The target is the Hpt protein from Halorhodospira.

Target sequence: MSDRPVIDLEELLDNIGRDEQLADMLLERIQQDLPVRLATLRDALDRGDPEAAHQVSHPIKGALASVRAVEARECARNLDDAARTGDLATARACLPGLEQAAERLEAAIKARRARTS

Starting nanobody sequence: QLQLQESGPGLVKPSETLSLTCTVSGGSVSDRLYSWSWIRQPPGKGLEWIGHIIAGRFTKYNPSLENRVTISVDTSKNQFSLKLSSVTAADTAVYYCARGDLLGFPGGDFDYRGQGTLVTVSS

This is the structural model for those sequences.
């Protein structure tokens, strides 16, 4: 069983000057925005529009990388690579894993907020 | 609307320091949600990230350049600057300043970029 952290918090903090308030602001922003963007991504994939899916998945990948969401960024990268090359079948197959990783990310953010408030 | 404009000398002698300033208008260089970056494109080559500054003080530099690079902010002038020391002909490039959203949601690494300024390193 992997014990990789959901968020590599030390790397996130190191990249923003160890500003914990800024880290919490970024995590809150992704918690609020990511569900809507995943729904948009799902709609694009349901329509069979890999270019539209890439336009949504590319910024998702960037945001998850920026907050050091380990599993979720890997899932988003795989989906984004498939969408960029028009491989709709692979992109669709990646979506459930990305959605599950996003749920774990949300739970981790909520747990951190409860510990630090 | 946010606008970024590079300024500085277009010609620099070898071994000297390249110094550029980016003037920010329509926004604030002090906004903590953004990174303020310098990038460059040598003739016939791709873009190379030089470094960025966050919150007016936290810098991160390209490891290949870090011994020669300083990025700083002047909040009173709403500017950020690049100094690249000990330049050689390999430092000839078009230099751009850029802003990035720390989360990248607006669609990429940089959401605004200046027009670019050519700096030539030559005797």
């Amino acid at each position: 069983m992997s014990d990789r952290p959901v968020i590599d918090l030390e790397e996130l903090l190191d990249n923003i000057g160890r500003d914990e308030q800024l880290a919490d602001m970024l995590l809150e922003r992704i918690q609020q925005d990511l569900p809507v963007r995943l729904a948009t991504l799902r709609d694009a994939l349901d329509r069979g529009d890999p270019e539209a899916a890439h336009q949504v998945s590319h910024p998702i990948k960037g945001a998850l990388a920026s907050v050091r969401a380990v599993e979720a960024r890997e899932c988003a990268r795989n989906l984004d690579d498939a969408a960029r090359t028009g491989d709709l079948a692979t992109a669709r197959a990646c979506l459930p894993g990305l959605e599950q990783a996003a749920e774990r990310l949300e739970a981790a953010i909520k747990a951190r907020r409860a510990r630090t408030s | 609307q946010l606008q970024l404009q590079e300024s500085g000398p277009g010609l620099v002698k070898p071994s000297e320091t390249l110094s550029l300033t980016c003037t920010v208008s329509g926004g604030s260089v002090s906004d903590r949600l953004y990174s303020w970056s310098w990038i460059r494109q040598p003739p016939g080559k791709g873009l190379e990230w030089i470094g960025h500054i966050i919150a007016g003080r936290f810098t991160k530099y390209n490891p290949s350049l870090e011994n020669r690079v300083t990025i700083s902010v002047d909040t009173s002038k709403n500017q950020f600057s690049l100094k690249l020391s000990s330049v050689t002909a390999a430092d000839t490039a078009v230099y751009y300043c850029a802003r990035g959203d720390l989360l990248g949601f607006p669609g990429g690494d940089f959401d605004y970029r200046g027009q670019g300024t050519l700096v030539t390193v030559s005797s």

All structures here are computed rather than measured, so every effect on binding is a prediction.

The first mutant, F105L+G107M, is worth a look because it is predicted to impair binding. Neither of these CDR3 residues has a steady target contact in the starting design, and the mutant cannot be placed confidently on the target, so contacts do not explain the loss. The starting design remains the incumbent, the best design so far.

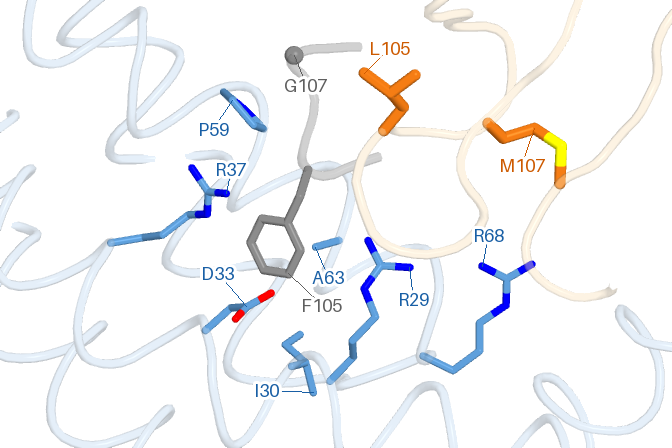
F105L+G107M overlaid on the incumbent's pose, with old side chains gray, new ones orange and target residues, including I30, D33 and P59, blue. The close-ups each come from a single predicted structure, whose polar contacts are dashed; only those that persist from model to model count as bonds in the text.

Against the target, L102Y+L103F is predicted to perform far worse than the incumbent. In CDR3, L102 rests against target L22 and L26, while L103 nestles among target L26, R29, I30 and A63. Both also make backbone hydrogen bonds. The mutant has no reliable pose, suggesting that one or both rings are too bulky for this largely hydrophobic helical surface.

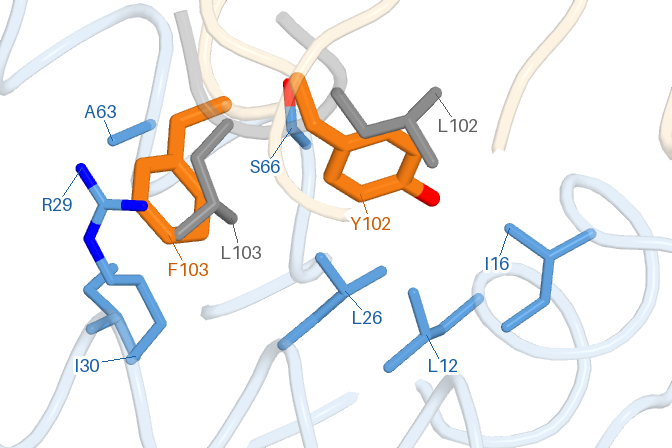
L102Y+L103F beside target L26, R29, I30, A63 and S66.

The R32S+G107F change seems to hurt badly in the models. R32, in CDR1, forms a salt bridge with target loop residue D19, which a short, neutral serine cannot reproduce. That may explain the loss, but the mutant's placement is uncertain, and adding a ring at binder position 107 could also contribute.

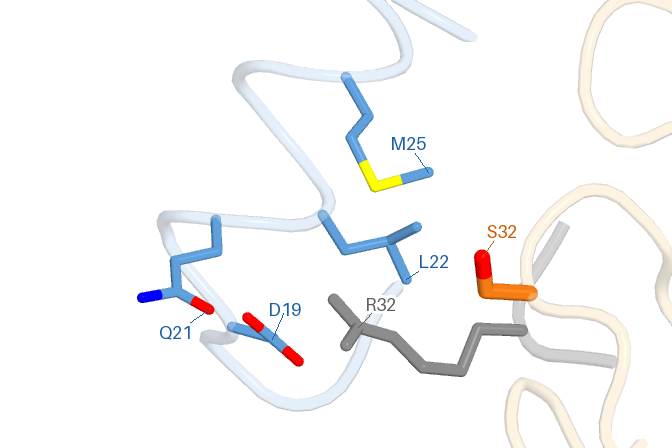
R32S near target D19, Q21, L22 and M25.

With I54Y+F105N, the complex is expected to form less readily. I54, in CDR2, only grazes target N15 and L22, and the binder's F105 has no consistent partner. With little contact to lose and no trustworthy pose for the mutant, the cause stays unclear.

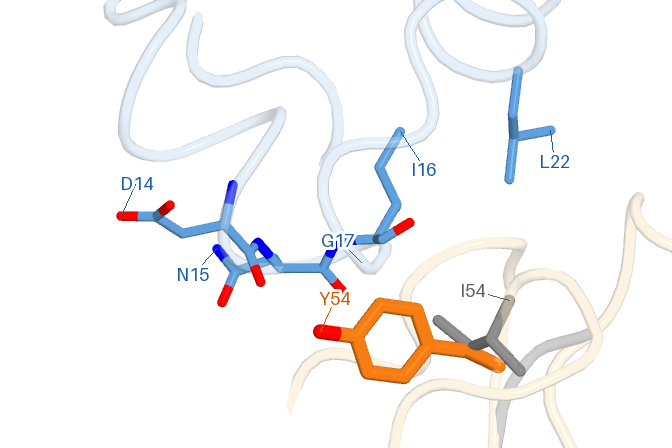
I54Y overlaid on the incumbent's pose, near target N15, I16 and L22.

L102I+F105L merits attention because it sharply impairs predicted binding. The binder's L102 combines hydrophobic packing with a backbone hydrogen bond to target S66. Isoleucine is the same size but branches closer to the backbone, which might disturb both. No dependable pose emerges, and the effect of F105L cannot be separated out.

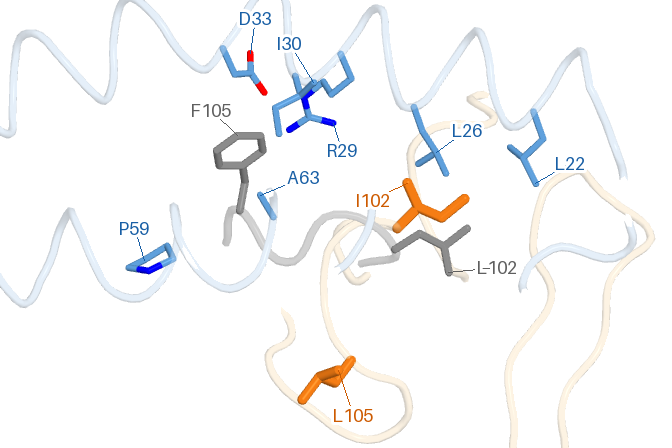
L102I+F105L with target L22, L26, I30 and P59.

The G100Q+P106D mutant performs better than the incumbent in the predictions. Neither CDR3 position contacts the target steadily before or after, and the binder's L103 loses its packing against target L26, so contacts do not account for the gain. Replacing glycine and proline may alter the loop's preferred shape. Both substitutions are carried forward.

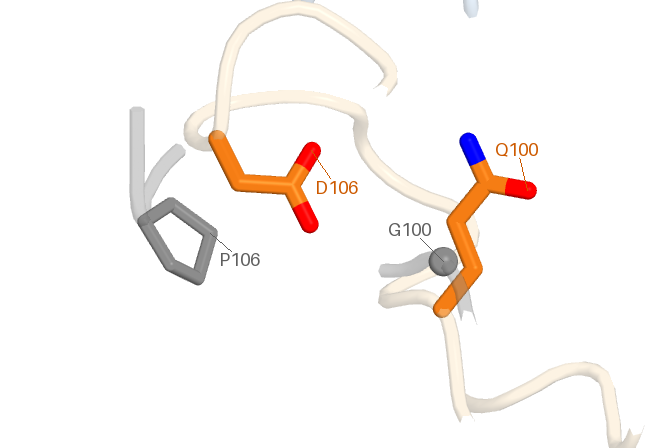
G100Q+P106D, with no target residue close enough to be drawn.

The F58Q change seems to hurt predicted binding. F58, in CDR2, lies across target N15, I16 and G17, where a helix gives way to a loop. Glutamine keeps only the G17 contact, and the binder's L102 loses its packing against target L26. A broad ring probably covers this patch better than a flexible polar chain.

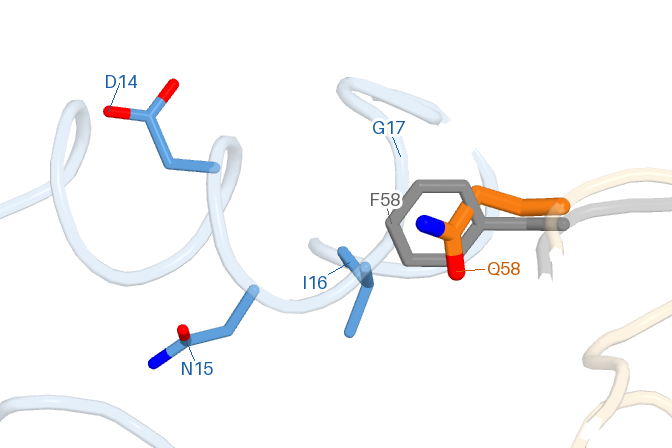
F58Q beside target D14, N15, I16 and G17.

With F58L, the modeled complex forms less readily. Leucine merely brushes target I16 and G17, and the binder's K60 loses its hydrogen bond to target N15. Target L26 trades packing with binder L102 for packing with L103. Hydrophobicity alone appears insufficient to replace the ring, so F58 stays.

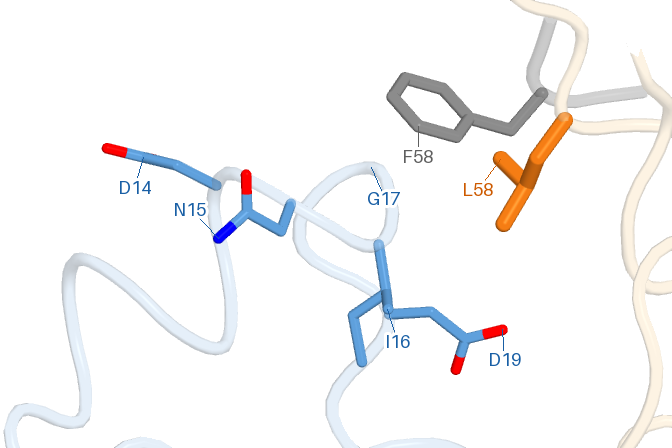
F58L beside target N15, I16, G17 and D19.

R32V+F105S is worth examining because it greatly weakens predicted binding. Valine cannot form the salt bridge to target D19. In this incumbent, the binder's F105 also lies against target I30, D33, R37, P59 and A63, a surface too wide for serine to cover. Either loss could matter, and the mutant finds no convincing pose.

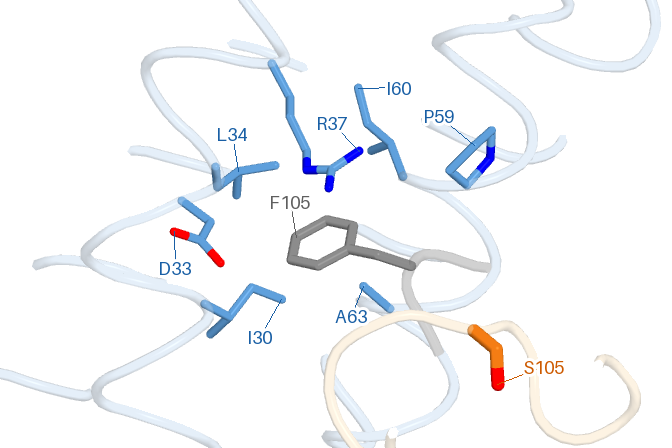
F105S overlaid on the incumbent's pose, among target I30, D33, R37, P59 and A63.

Against the target, G104Y is predicted to outperform the incumbent. The CDR3 glycine only skims target P59, G62, A63 and S66. Tyrosine packs against target R37, P59 and A63 and hydrogen-bonds to D33 and R37, while the binder's F105 gives up its packing with D33, R37 and A63. A ring with a polar tip plausibly suits this partly charged patch better than a plain one. G104Y joins the incumbent.

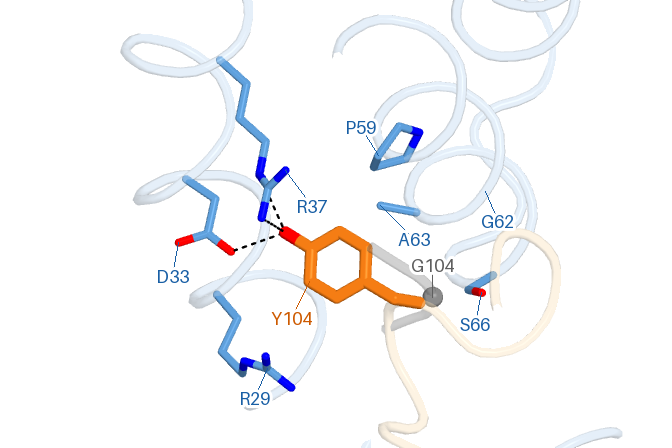
G104Y among target D33, R37, P59 and A63.

The R32F+L102R change seems to hurt modeled binding severely, leaving no clear pose. Phenylalanine can replace neither R32's salt bridge to target D19 nor its current hydrogen bond to target Q21. Arginine at binder position 102 would bring a charge against target L22 and L26. Either mismatch could be responsible.

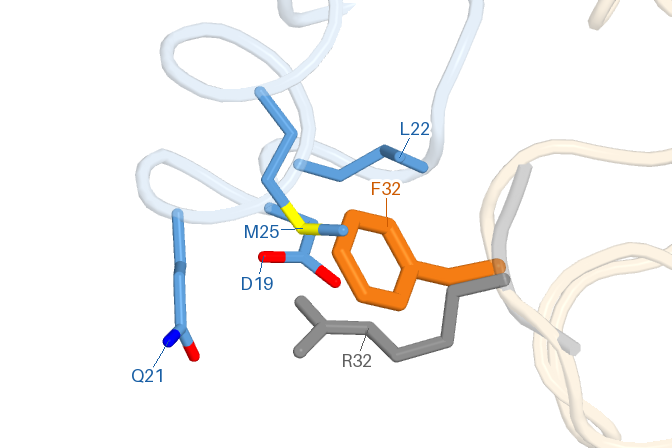
R32F overlaid on the incumbent's pose, near target D19, Q21, L22 and M25.

With F58M+L103F, the complex is expected to form far less readily. The binder loses the ring covering target N15, I16 and G17, and gains one where L103 fits against target R29, I30 and A63. The mutant's position is unresolved, though a second large loss involving L103F suggests limited room there.

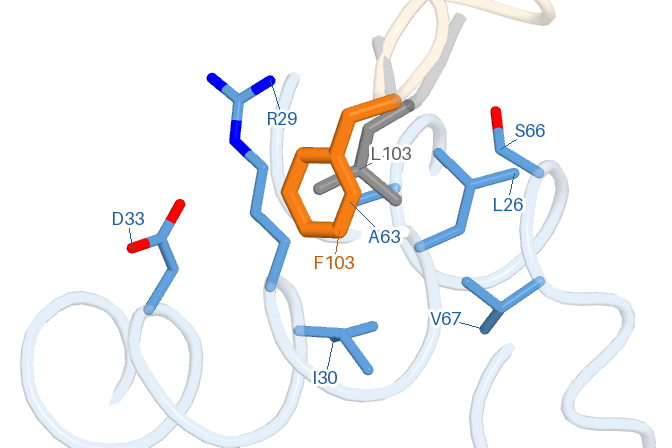
L103F among target L26, R29, I30, A63 and S66.

L102V+Y104G deserves a look because it strongly impairs computed binding. Reverting to glycine removes the tyrosine's packing and its hydrogen bonds to target D33 and R37, while valine shortens the reach toward target L22 and L26. Both probably cost something, but there is no reliable pose to confirm it.

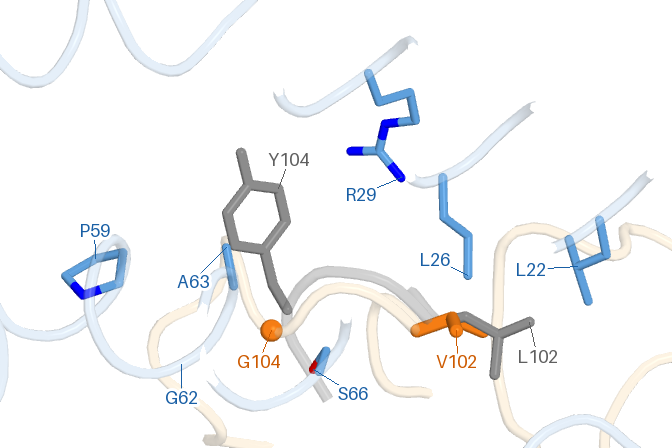
L102V+Y104G with target L22, L26, P59 and A63.

The D101E+L103I mutant is predicted to perform worse than the incumbent. D101, in CDR3, forms a salt bridge with target R29, whereas glutamate here has no steady partner. Isoleucine packs against target L26, I30 and A63 but lacks leucine's backbone hydrogen bond to target S66. The binder's Y104 also lets go of target R37 and P59. New packing by binder I54 and F105, on target I16 and R37 respectively, apparently fails to compensate.

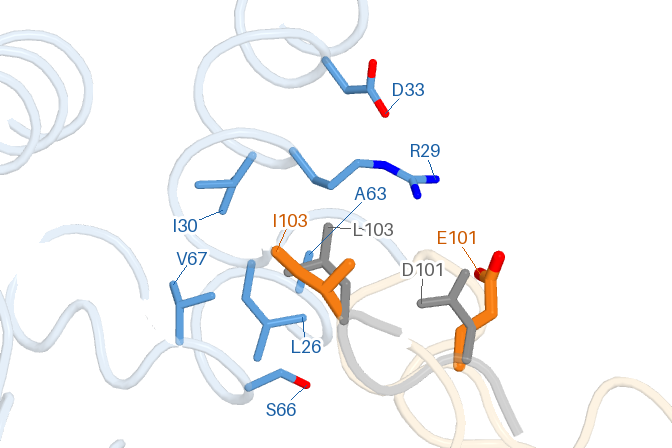
D101E+L103I near target L26, R29, I30, A63 and S66.

The L102S+L103K change seems to hurt greatly in the predictions, and no credible pose results. The binder's paired leucines become a small polar residue and a charged one. Neither is likely to suit the nonpolar surface of target L22, L26, I30 and A63.

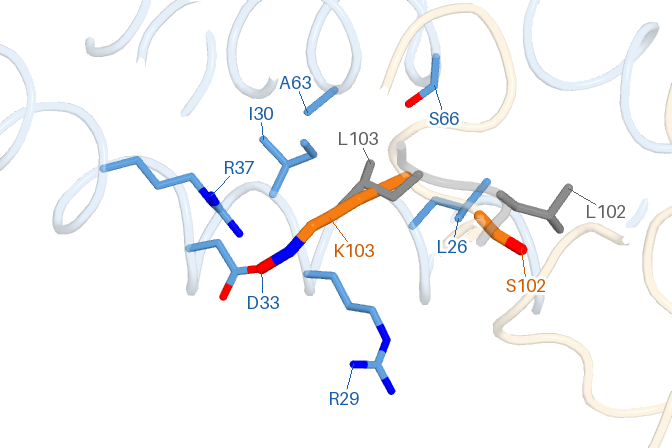
L102S+L103K near target L26, R29, I30 and A63.

With D101E alone, the modeled complex forms far less readily. The salt bridge to target R29 survives this time, so the contacts leave the loss unexplained. Perhaps accommodating the extra methylene strains CDR3. Keeping a charge pair does not guarantee keeping the fit.

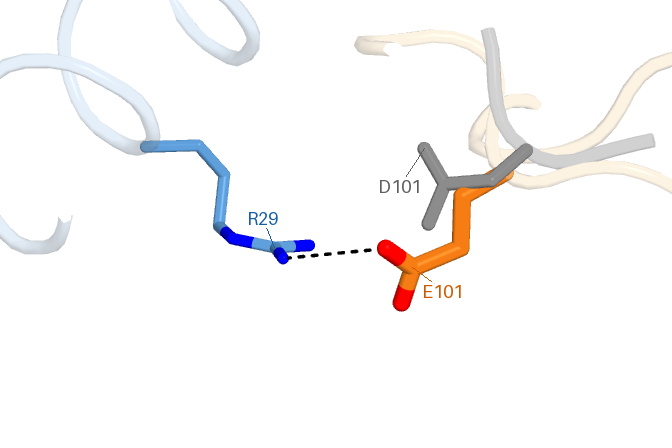
D101E beside target R29.

L102W is instructive because it drastically impairs predicted binding. This substitution isolates the binder's L102, which contacts target L22 and L26 and bonds through its backbone to target S66. The mutant cannot be placed reliably, but tryptophan is also hydrophobic, so size or shape is the likely problem.

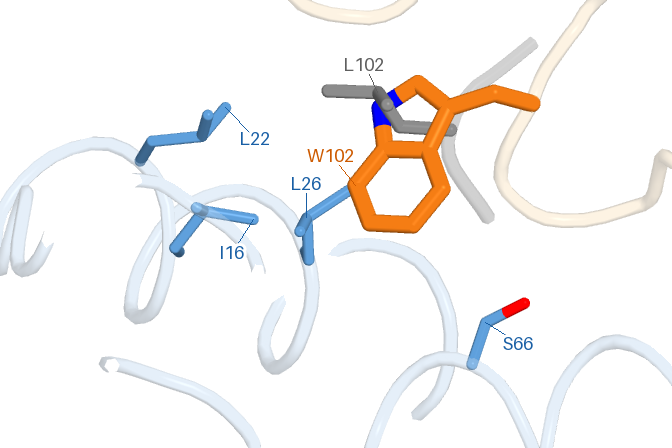
L102W among target I16, L22, L26 and S66.

Against the target, R32K+F105R is computed to perform better than the incumbent. Lysine keeps the salt bridge to target D19 and exchanges the hydrogen bond to target Q21 for packing against L22. The binder's F105, by now only grazing target S66, becomes an arginine near target R68. Like charges should repel, so that contact does not explain the gain, and neither substitution can be credited alone. Both are carried forward.

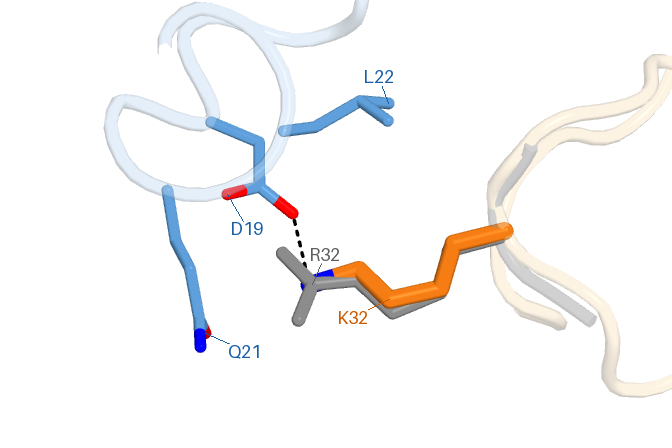
R32K beside target D19, Q21 and L22.

The L102V+Y104S change seems to hurt predicted binding badly. Valine still touches target L26 but loses the backbone hydrogen bond to target S66. Serine gives up all of tyrosine's packing and its hydrogen bonds to target D33 and R37. The binder's D106 swaps a hydrogen bond with target H58 for a salt bridge with target R68, apparently too little to offset these losses.

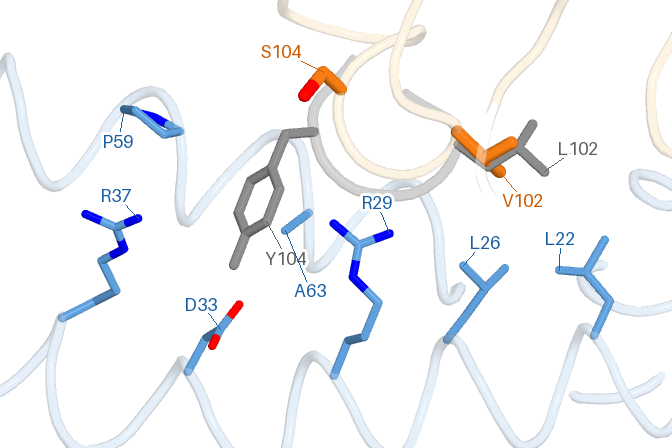
L102V+Y104S with target L26, D33, R37, P59 and A63.

The best design overall carries R32K+G100Q+G104Y+F105R+P106D. It is predicted to bind far better than the start, with moderate confidence in its modeled interface.

Final sequence: QLQLQESGPGLVKPSETLSLTCTVSGGSVSDKLYSWSWIRQPPGKGLEWIGHIIAGRFTKYNPSLENRVTISVDTSKNQFSLKLSSVTAADTAVYYCARQDLLYRDGGDFDYRGQGTLVTVSS

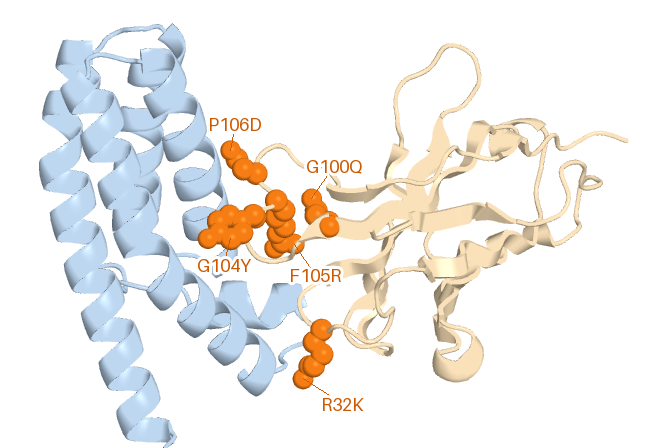
The final complex, with the target pale blue, the binder pale orange and side chains that differ from the start as orange spheres.

For this target, the predictions favor a binder whose CDR3 carries most of the interface. They prefer aspartate at 101 for target R29, and leucines at 102 and 103 for the surface around target L26, I30 and A63, with backbone hydrogen bonds to target S66. Tyrosine at 104 covers target P59 and A63 while bonding to D33 and R37. Binder Q100 and D106 are favored as a pair, with D106 ultimately meeting target H58 and G62.

Outside CDR3, the models favor a positive side chain at 32 for target D19 and phenylalanine at 58 beside target G17. Binder L33, never varied, rests against target M25 and R29. Arginine at 105 is supported only alongside K32 and Y104. The predictions argue against lengthening binder D101, enlarging L102 or replacing the ring at 58. On the evidence of paired substitutions, they also discourage reshaping or charging either CDR3 leucine, shrinking Y104 and neutralizing position 32.